# Designing a nanobody against Cx9C motif-containing protein 4

The target is the mitochondrial Cx9C motif-containing protein 4 from Hypocreomycetidae.

Target sequence: MDWRKGQKEDLKVNPPCHPRAFELTDCLTKNGYKEEKCQSVILSLYECCEAFYRSNGESAVSASCPKPDLLRLKLMRLREESCEPASTN

Starting nanobody, numbered sequentially like the target: QVQLQESGGGSVQAGGSLRLSCVASGSIDSINSMDWYRQAPGKQRELVAGIDSGGSTYYGDFVKGRFTISRDNAKNTVYLQMDSLKPEDTAVYYCAARDFGGPSPLEVYWGHGTQVTVSS

All structures and binding effects described here are predicted by computer, not measured in the laboratory.

## Trial 1: P105Y

P105Y, in the binder's CDR3 loop, is predicted to boost binding over the starting design. Proline rests against the target's Glu35 and Ile42. Tyrosine keeps these contacts and extends to Tyr46, Lys74 and Leu78, all on target helices. It also hydrogen bonds to Arg77, Glu81 and the backbone of Leu78, while its own backbone bonds to Glu35 and Tyr46.

An aromatic ring with a polar tip appears well suited to this mix of hydrophobic and charged residues. Although the binder's Ser104 loses its hydrogen bond to the target's Glu35, the mutation is carried forward.

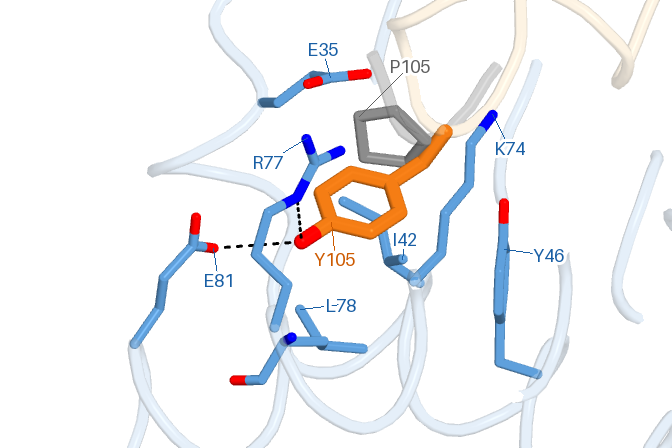
P105Y, with the old side chain in gray, the new in orange, and target residues including Tyr46, Arg77 and Glu81 in blue. The close-ups each come from a single predicted structure, whose polar contacts are dashed; some don't hold up in repeat predictions, and the text doesn't count them.

## Trial 2: R98E + Y105P

R98E + Y105P is expected to reduce affinity relative to the best design so far. In CDR3, Arg98 only grazes the target helix running from His18 to Thr25, and glutamate reverses its charge. Restoring proline at 105 removes the tyrosine's ring and hydroxyl, a plausible cost given trial 1. No reliable binding arrangement emerges, and neither mutation is kept.

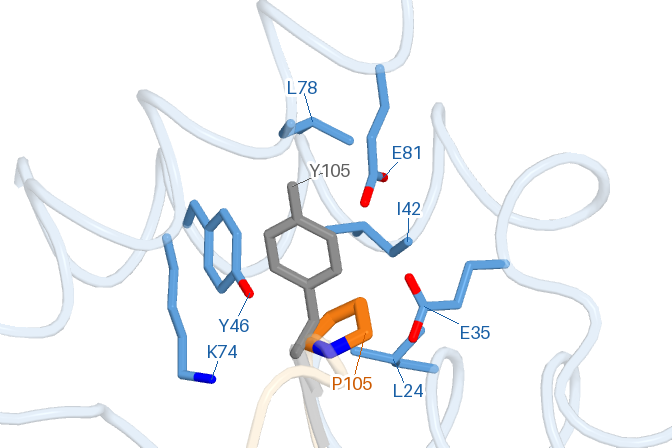
Y105P with the target's Glu35, Ile42, Tyr46 and Leu78.

## Trial 3: N32Y + F100W

With N32Y + F100W, the nanobody is far less likely to bind, by the model. Asn32 in CDR1 hydrogen bonds to the backbone of the target's Ala63. Phe100 in CDR3 lies against the target's Leu45 and the Ser64–Pro66 loop, and its backbone bonds to Lys74. Larger rings may crowd this region, but the variant's placement is too uncertain to tell. The pair is dropped.

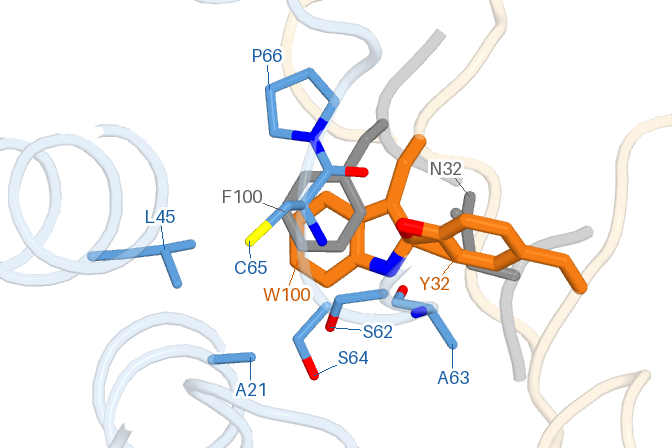
N32Y + F100W laid onto the earlier design's pose, with the target's Leu45 and Ser62–Pro66.

## Trial 4: G102D

G102D is predicted to diminish binding sharply. The binder's Gly102, in CDR3, hydrogen bonds through its backbone to the target's Lys74. Aspartate might seem a good partner for lysine, yet the model finds no convincing complex. Glycine can adopt backbone angles that other residues resist, and the loop may depend on that freedom. Gly102 stays.

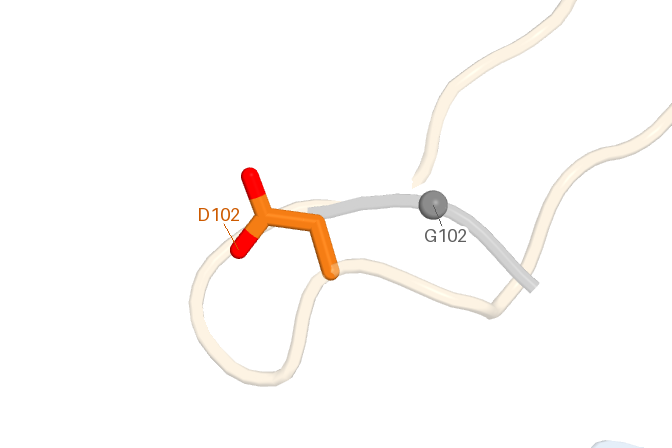
G102D, with no target residue near enough to be drawn.

## Trial 5: F100W + G102D + Y105S

F100W + G102D + Y105S is far inferior by the score. It enlarges the ring beside the target's Leu45, replaces the glycine that bonds to Lys74, and leaves position 105 probably too short to reach Arg77 and Glu81. The docking becomes unreliable and the set is discarded. Since G102D is damaging alone, little can be learned about the other two mutations.

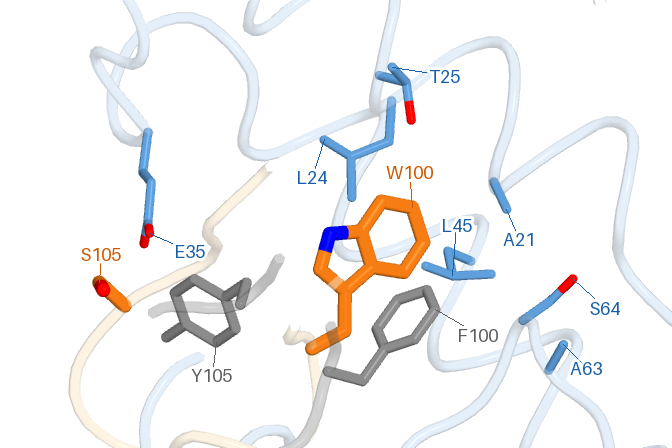
F100W and Y105S with the target's Leu24, Glu35, Leu45 and Ser64.

## Trial 6: S104K + E107S

The CDR3 pair S104K + E107S is expected to enhance affinity. Lys104 preserves serine's backbone hydrogen bond to the target's Lys74 and adds side-chain packing against Glu35. Position 107 has no consistent target contact with either residue. Together the mutations make the loop more positive, which may suit the acidic Glu35, although no salt bridge is seen. Their contributions cannot be separated, and both enter the best design so far.

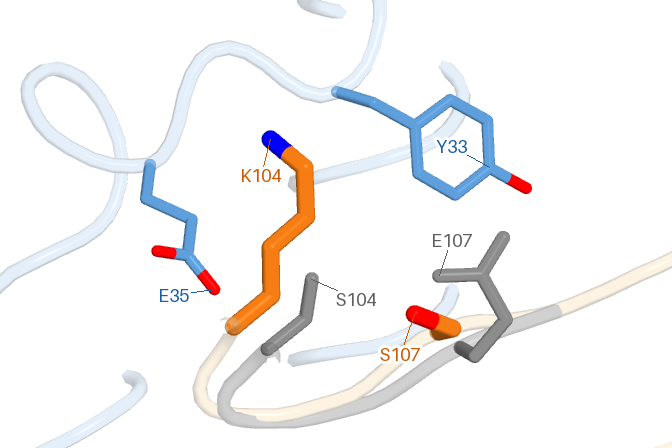
S104K + E107S with the target's Tyr33 and Glu35.

## Trial 7: F100D + K104H

A large drop in affinity is expected from F100D + K104H. Aspartate puts a small, charged group where phenylalanine covers the target's Leu45 and Pro66, probably a poor exchange on a hydrophobic surface. Histidine replaces the lysine against the target's Glu35 with a shorter, mostly neutral side chain. The model cannot place this variant with confidence, and it is set aside.

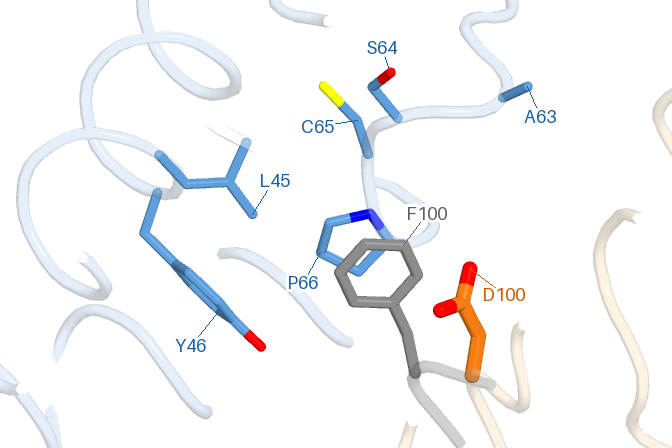
F100D laid onto the earlier design's pose, with the target's Leu45, Tyr46 and Ala63–Pro66.

## Trial 8: R98E + Y105P + V108L

R98E + Y105P + V108L makes binding much less likely, by the model. It repeats the mutations of trial 2 and lengthens CDR3's Val108, which sits against the target's Thr25. Again no dependable complex results, and none is retained. The setback is larger this time, but the parent design also differs, so leucine cannot be singled out.

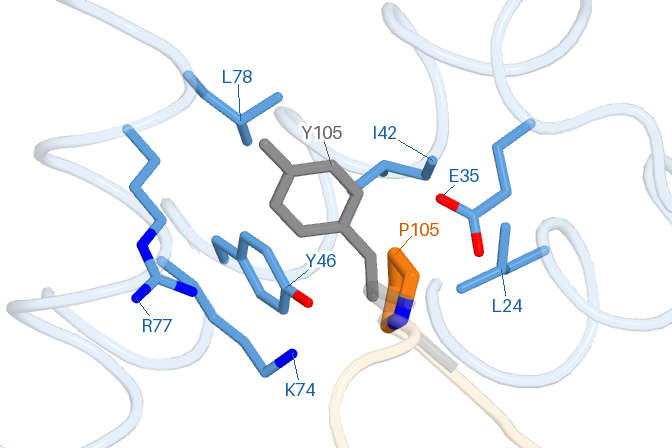
Y105P with the target's Glu35, Tyr46, Arg77 and Leu78.

## Trial 9: K104R + Y105L + V108F

Predicted binding diminishes greatly with K104R + Y105L + V108F. Arginine conserves the positive charge near the target's Glu35, while phenylalanine adds bulk beside Thr25. Leucine at 105 is hydrophobic but lacks the hydroxyl needed for tyrosine's bonds to the target's Glu81 and Leu78 backbone. That loss may contribute, though the uncertain structure cannot confirm it. The variant is rejected.

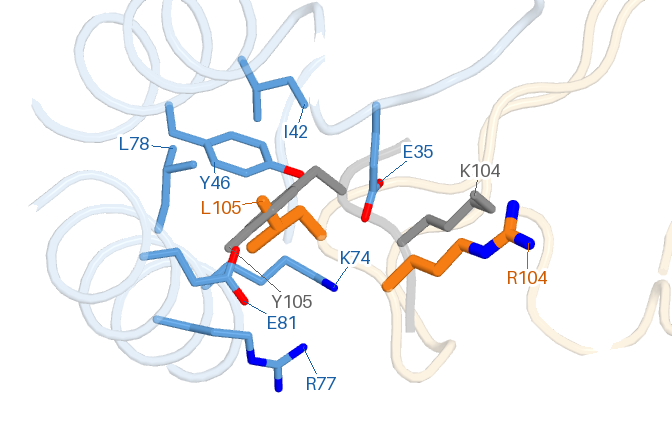
K104R and Y105L with the target's Glu35, Tyr46, Arg77 and Glu81.

## Trial 10: F100L + K104G + V108L

By the score, F100L + K104G + V108L is markedly inferior. Leucine at 100 offers the target's Ser64–Pro66 loop no flat ring, glycine removes the side chain touching Glu35, and leucine at 108 needs more room near Thr25. Any of these could explain the lack of a credible binding mode. All are dropped.

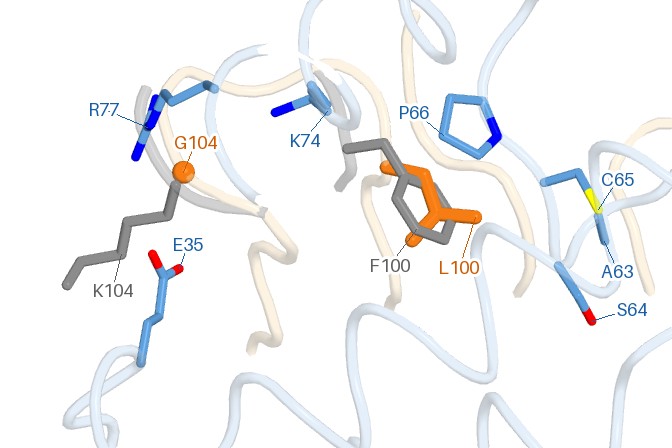
F100L and K104G with the target's Glu35, Ala63–Pro66 and Lys74.

## Trial 11: R98K + K104S + Y105P

R98K + K104S + Y105P is predicted to diminish binding. Lys98 brushes only the target's Ala63, and Ser104 hydrogen bonds to Glu35 in place of lysine's packing. Pro105 still contacts the target's Glu35, Ile42 and Tyr46 but gives up tyrosine's interactions with Lys74, Arg77, Leu78 and Glu81.

Elsewhere, the binder's Tyr37 gains contact with the target's His18, and the binder's Trp110 loses a hydrogen bond to the target's Tyr33. The shortened reach at 105 is a likely cost, consistent with trial 1. The best design so far is unchanged.

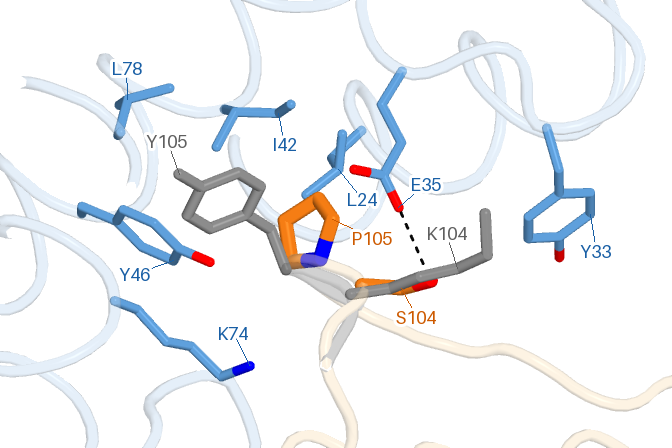
K104S and Y105P with the target's Tyr33, Glu35, Ile42 and Tyr46.

## Trial 12: D52Y + Y58L

The CDR2 variant D52Y + Y58L is less likely to bind, by the model. Tyr52 keeps aspartate's contact with the target's Ala63 and adds Pro15. Leu58 moves to the target's His18, leaving Asn14, Pro15 and Ala63, which tyrosine covers. The binder's Leu47 also meets the target's Phe22. These new contacts may not compensate for losing a broad ring between the target's loops, and neither mutation is kept.

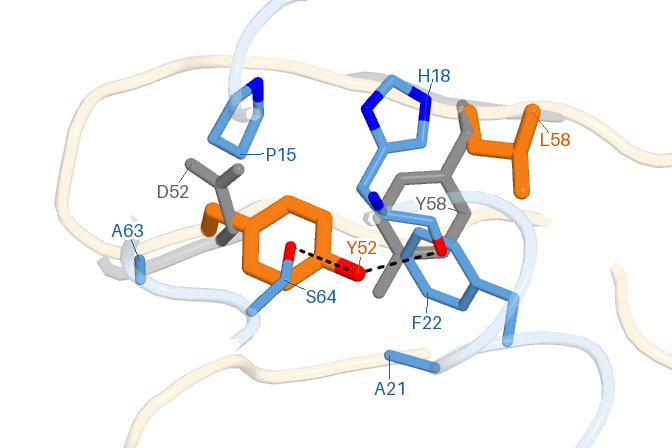
D52Y + Y58L, with the old binder laid onto the new pose, beside the target's Pro15, His18, Phe22 and Ala63.

## Trial 13: Y58M + Y105E

Y58M + Y105E is expected to reduce affinity substantially. Flexible methionine replaces the ring against the target's Asn14, Pro15 and Ala63. Glutamate at 105 could attract the target's Arg77, but it offers little hydrophobic surface and may be repelled by Glu35 and Glu81. No trustworthy complex is obtained, and both tyrosines stay.

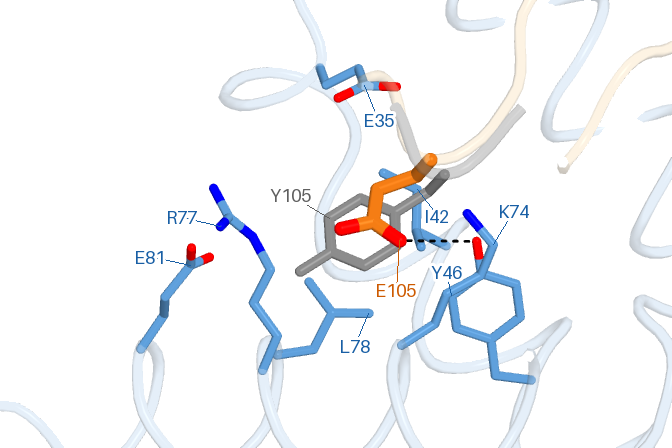
Y105E with the target's Glu35, Ile42, Arg77 and Glu81.

## Trial 14: F100G + K104P + V108L

F100G + K104P + V108L proves far inferior by the score. Glycine strips away the ring contacting the target's Leu45 and Pro66. Proline constrains the backbone at a position that hydrogen bonds to the target's Lys74, and leucine again adds bulk by Thr25. Lost packing and altered loop shape are both possible causes, as the binder's position is unresolved. The set is discarded.

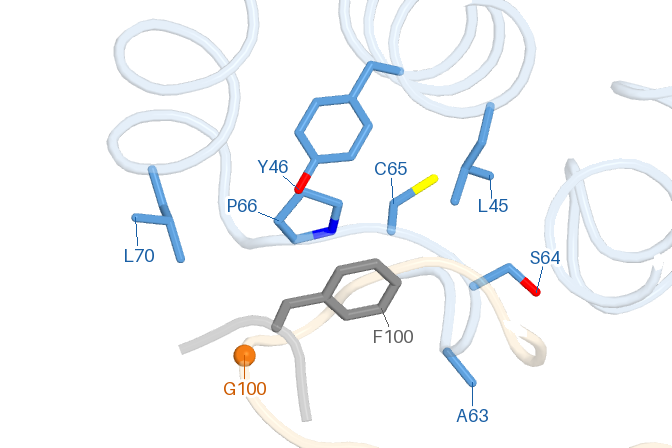
F100G laid onto the earlier design's pose, with the target's Leu45, Tyr46 and Ala63–Pro66.

## Trial 15: D52I + F100Y + G102W

For D52I + F100Y + G102W, the prediction is severely diminished binding. Isoleucine removes a charge beside the target's Ala63, and tyrosine adds a hydroxyl to the ring near Leu45. Tryptophan at 102, like aspartate earlier, may disturb the backbone that bonds to the target's Lys74. The model settles on no firm arrangement, and the mutations are not retained.

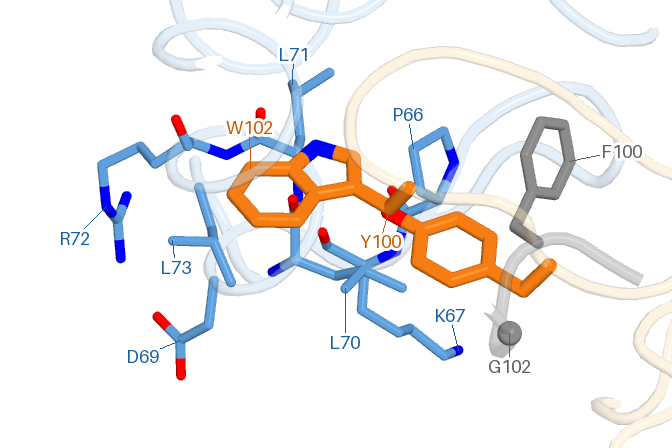
F100Y and G102W laid onto the earlier design's pose, with the target's Pro66, Lys67 and Asp69–Leu73.

## Trial 16: R98L + G101S + L106M

R98L + G101S + L106M, all in CDR3, is expected to enhance affinity greatly. Leu98 lightly touches the target's Thr25 and Ala63, losing arginine's faint contacts with His18, Ala21 and Ser64. Ser101, like glycine, only skims the target's Leu70 and Lys74. Met106 keeps leucine's contact with the target's Leu24, trades Leu28 for Thr25, and gains a backbone hydrogen bond to Glu35.

The binder's framework Tyr37 now hydrogen bonds to the target's His18, while the binder's Trp110 loses its bond to the target's Tyr33. Flexible methionine and an uncharged residue at 98 may let the loop sit more snugly, but these modest shifts do not fully explain so large a gain. All three mutations are carried forward, with credit unassigned.

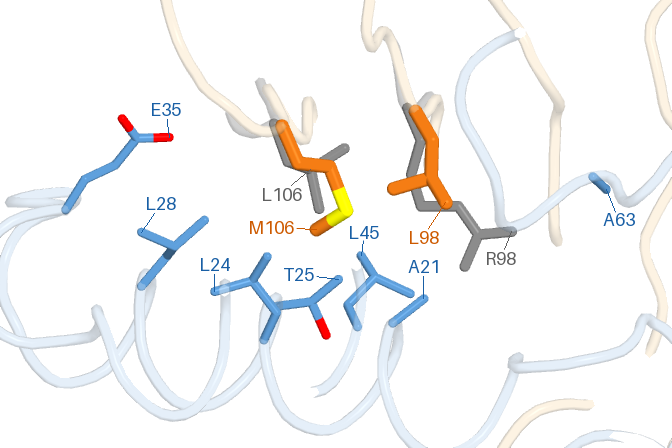
R98L and L106M with the target's Leu24, Thr25, Leu28, Glu35 and Ala63.

## Trial 17: Y58M + P103S + Y105F

Y58M + P103S + Y105F is much less likely to bind, by the model, than the best design so far. Met58 contacts the target's Pro15 and His18 but leaves Asn14 and Ala63. Ser103 retains proline's backbone bond to the target's Arg77, though it may loosen CDR3. Phe105 preserves tyrosine's packing and main-chain bonds, yet loses the hydrogen bonds to the target's Arg77, Glu81 and Leu78 backbone. The binder's Tyr37 also releases the target's His18.

The comparison suggests that the hydroxyl at 105 matters, although the other mutations may share the cost. None is kept.

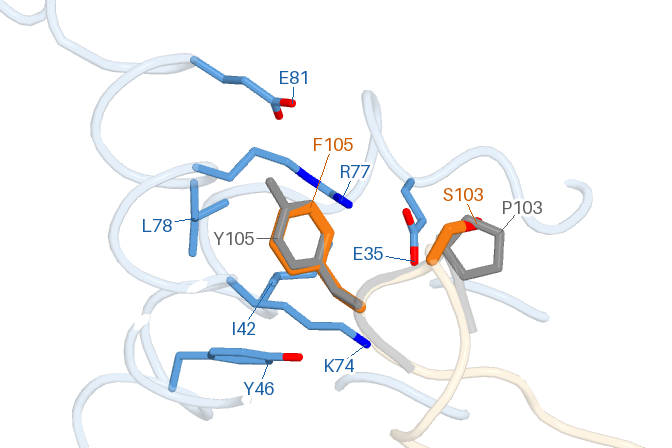
P103S and Y105F with the target's Tyr46, Arg77, Leu78 and Glu81.

## The final design

The best design overall comes from trial 16 and carries R98L + G101S + S104K + Y105 in place of Pro105 + L106M + E107S. It is far superior to the start by the score, and its interface is predicted with confidence.

Final sequence: QVQLQESGGGSVQAGGSLRLSCVASGSIDSINSMDWYRQAPGKQRELVAGIDSGGSTYYGDFVKGRFTISRDNAKNTVYLQMDSLKPEDTAVYYCAALDFSGPKYMSVYWGHGTQVTVSS

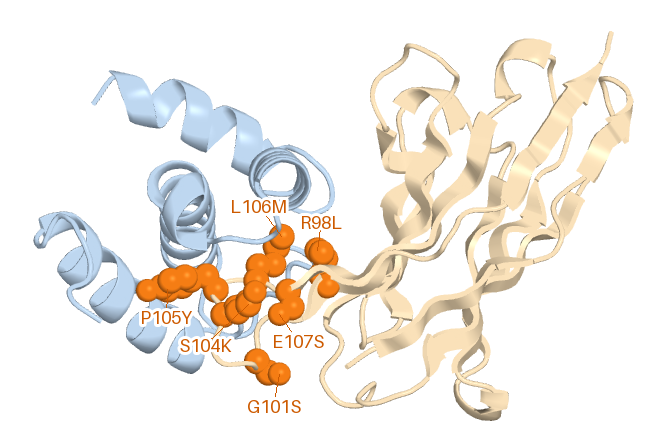
The final complex, with the target in pale blue, the binder in pale orange and the side chains that differ from the start as orange spheres.

## What this target wants from a binder

The predictions favor an interface carried mainly by CDR3. Position 105 has the clearest preference: a tyrosine, whose ring packs among the target's Ile42, Tyr46 and Leu78 and whose hydroxyl reaches toward Arg77 and Glu81. Phenylalanine at 100 covers the target's Leu45 and Ser64–Pro66 loop, and every variant replacing it fares poorly, though always alongside other mutations. Glycine is favored at 102, within a stretch of backbone that bonds to the target's Lys74 and Arg77.

Around this core, the favored design places lysine at 104 against the target's Glu35, methionine at 106 against Leu24 and Thr25, and compact valine at 108 against Thr25 and Tyr33. Leu98, Ser101 and Ser107 accompany predicted gains while making little or no contact. Outside CDR3, the binder's Asn32, Asp52 and aromatic Tyr58 engage the target's Ala63, with Tyr58 also reaching Asn14 and Pro15. Framework residues Tyr37, Arg45 and Leu47 meet the target's His18 and Phe22.

The predictions argue most directly against aspartate at 102 and proline at 105. Evidence from combined mutations also discourages other replacements of Tyr105, changes to the rings at 58 and 100, glutamate at 98, and larger side chains at 108.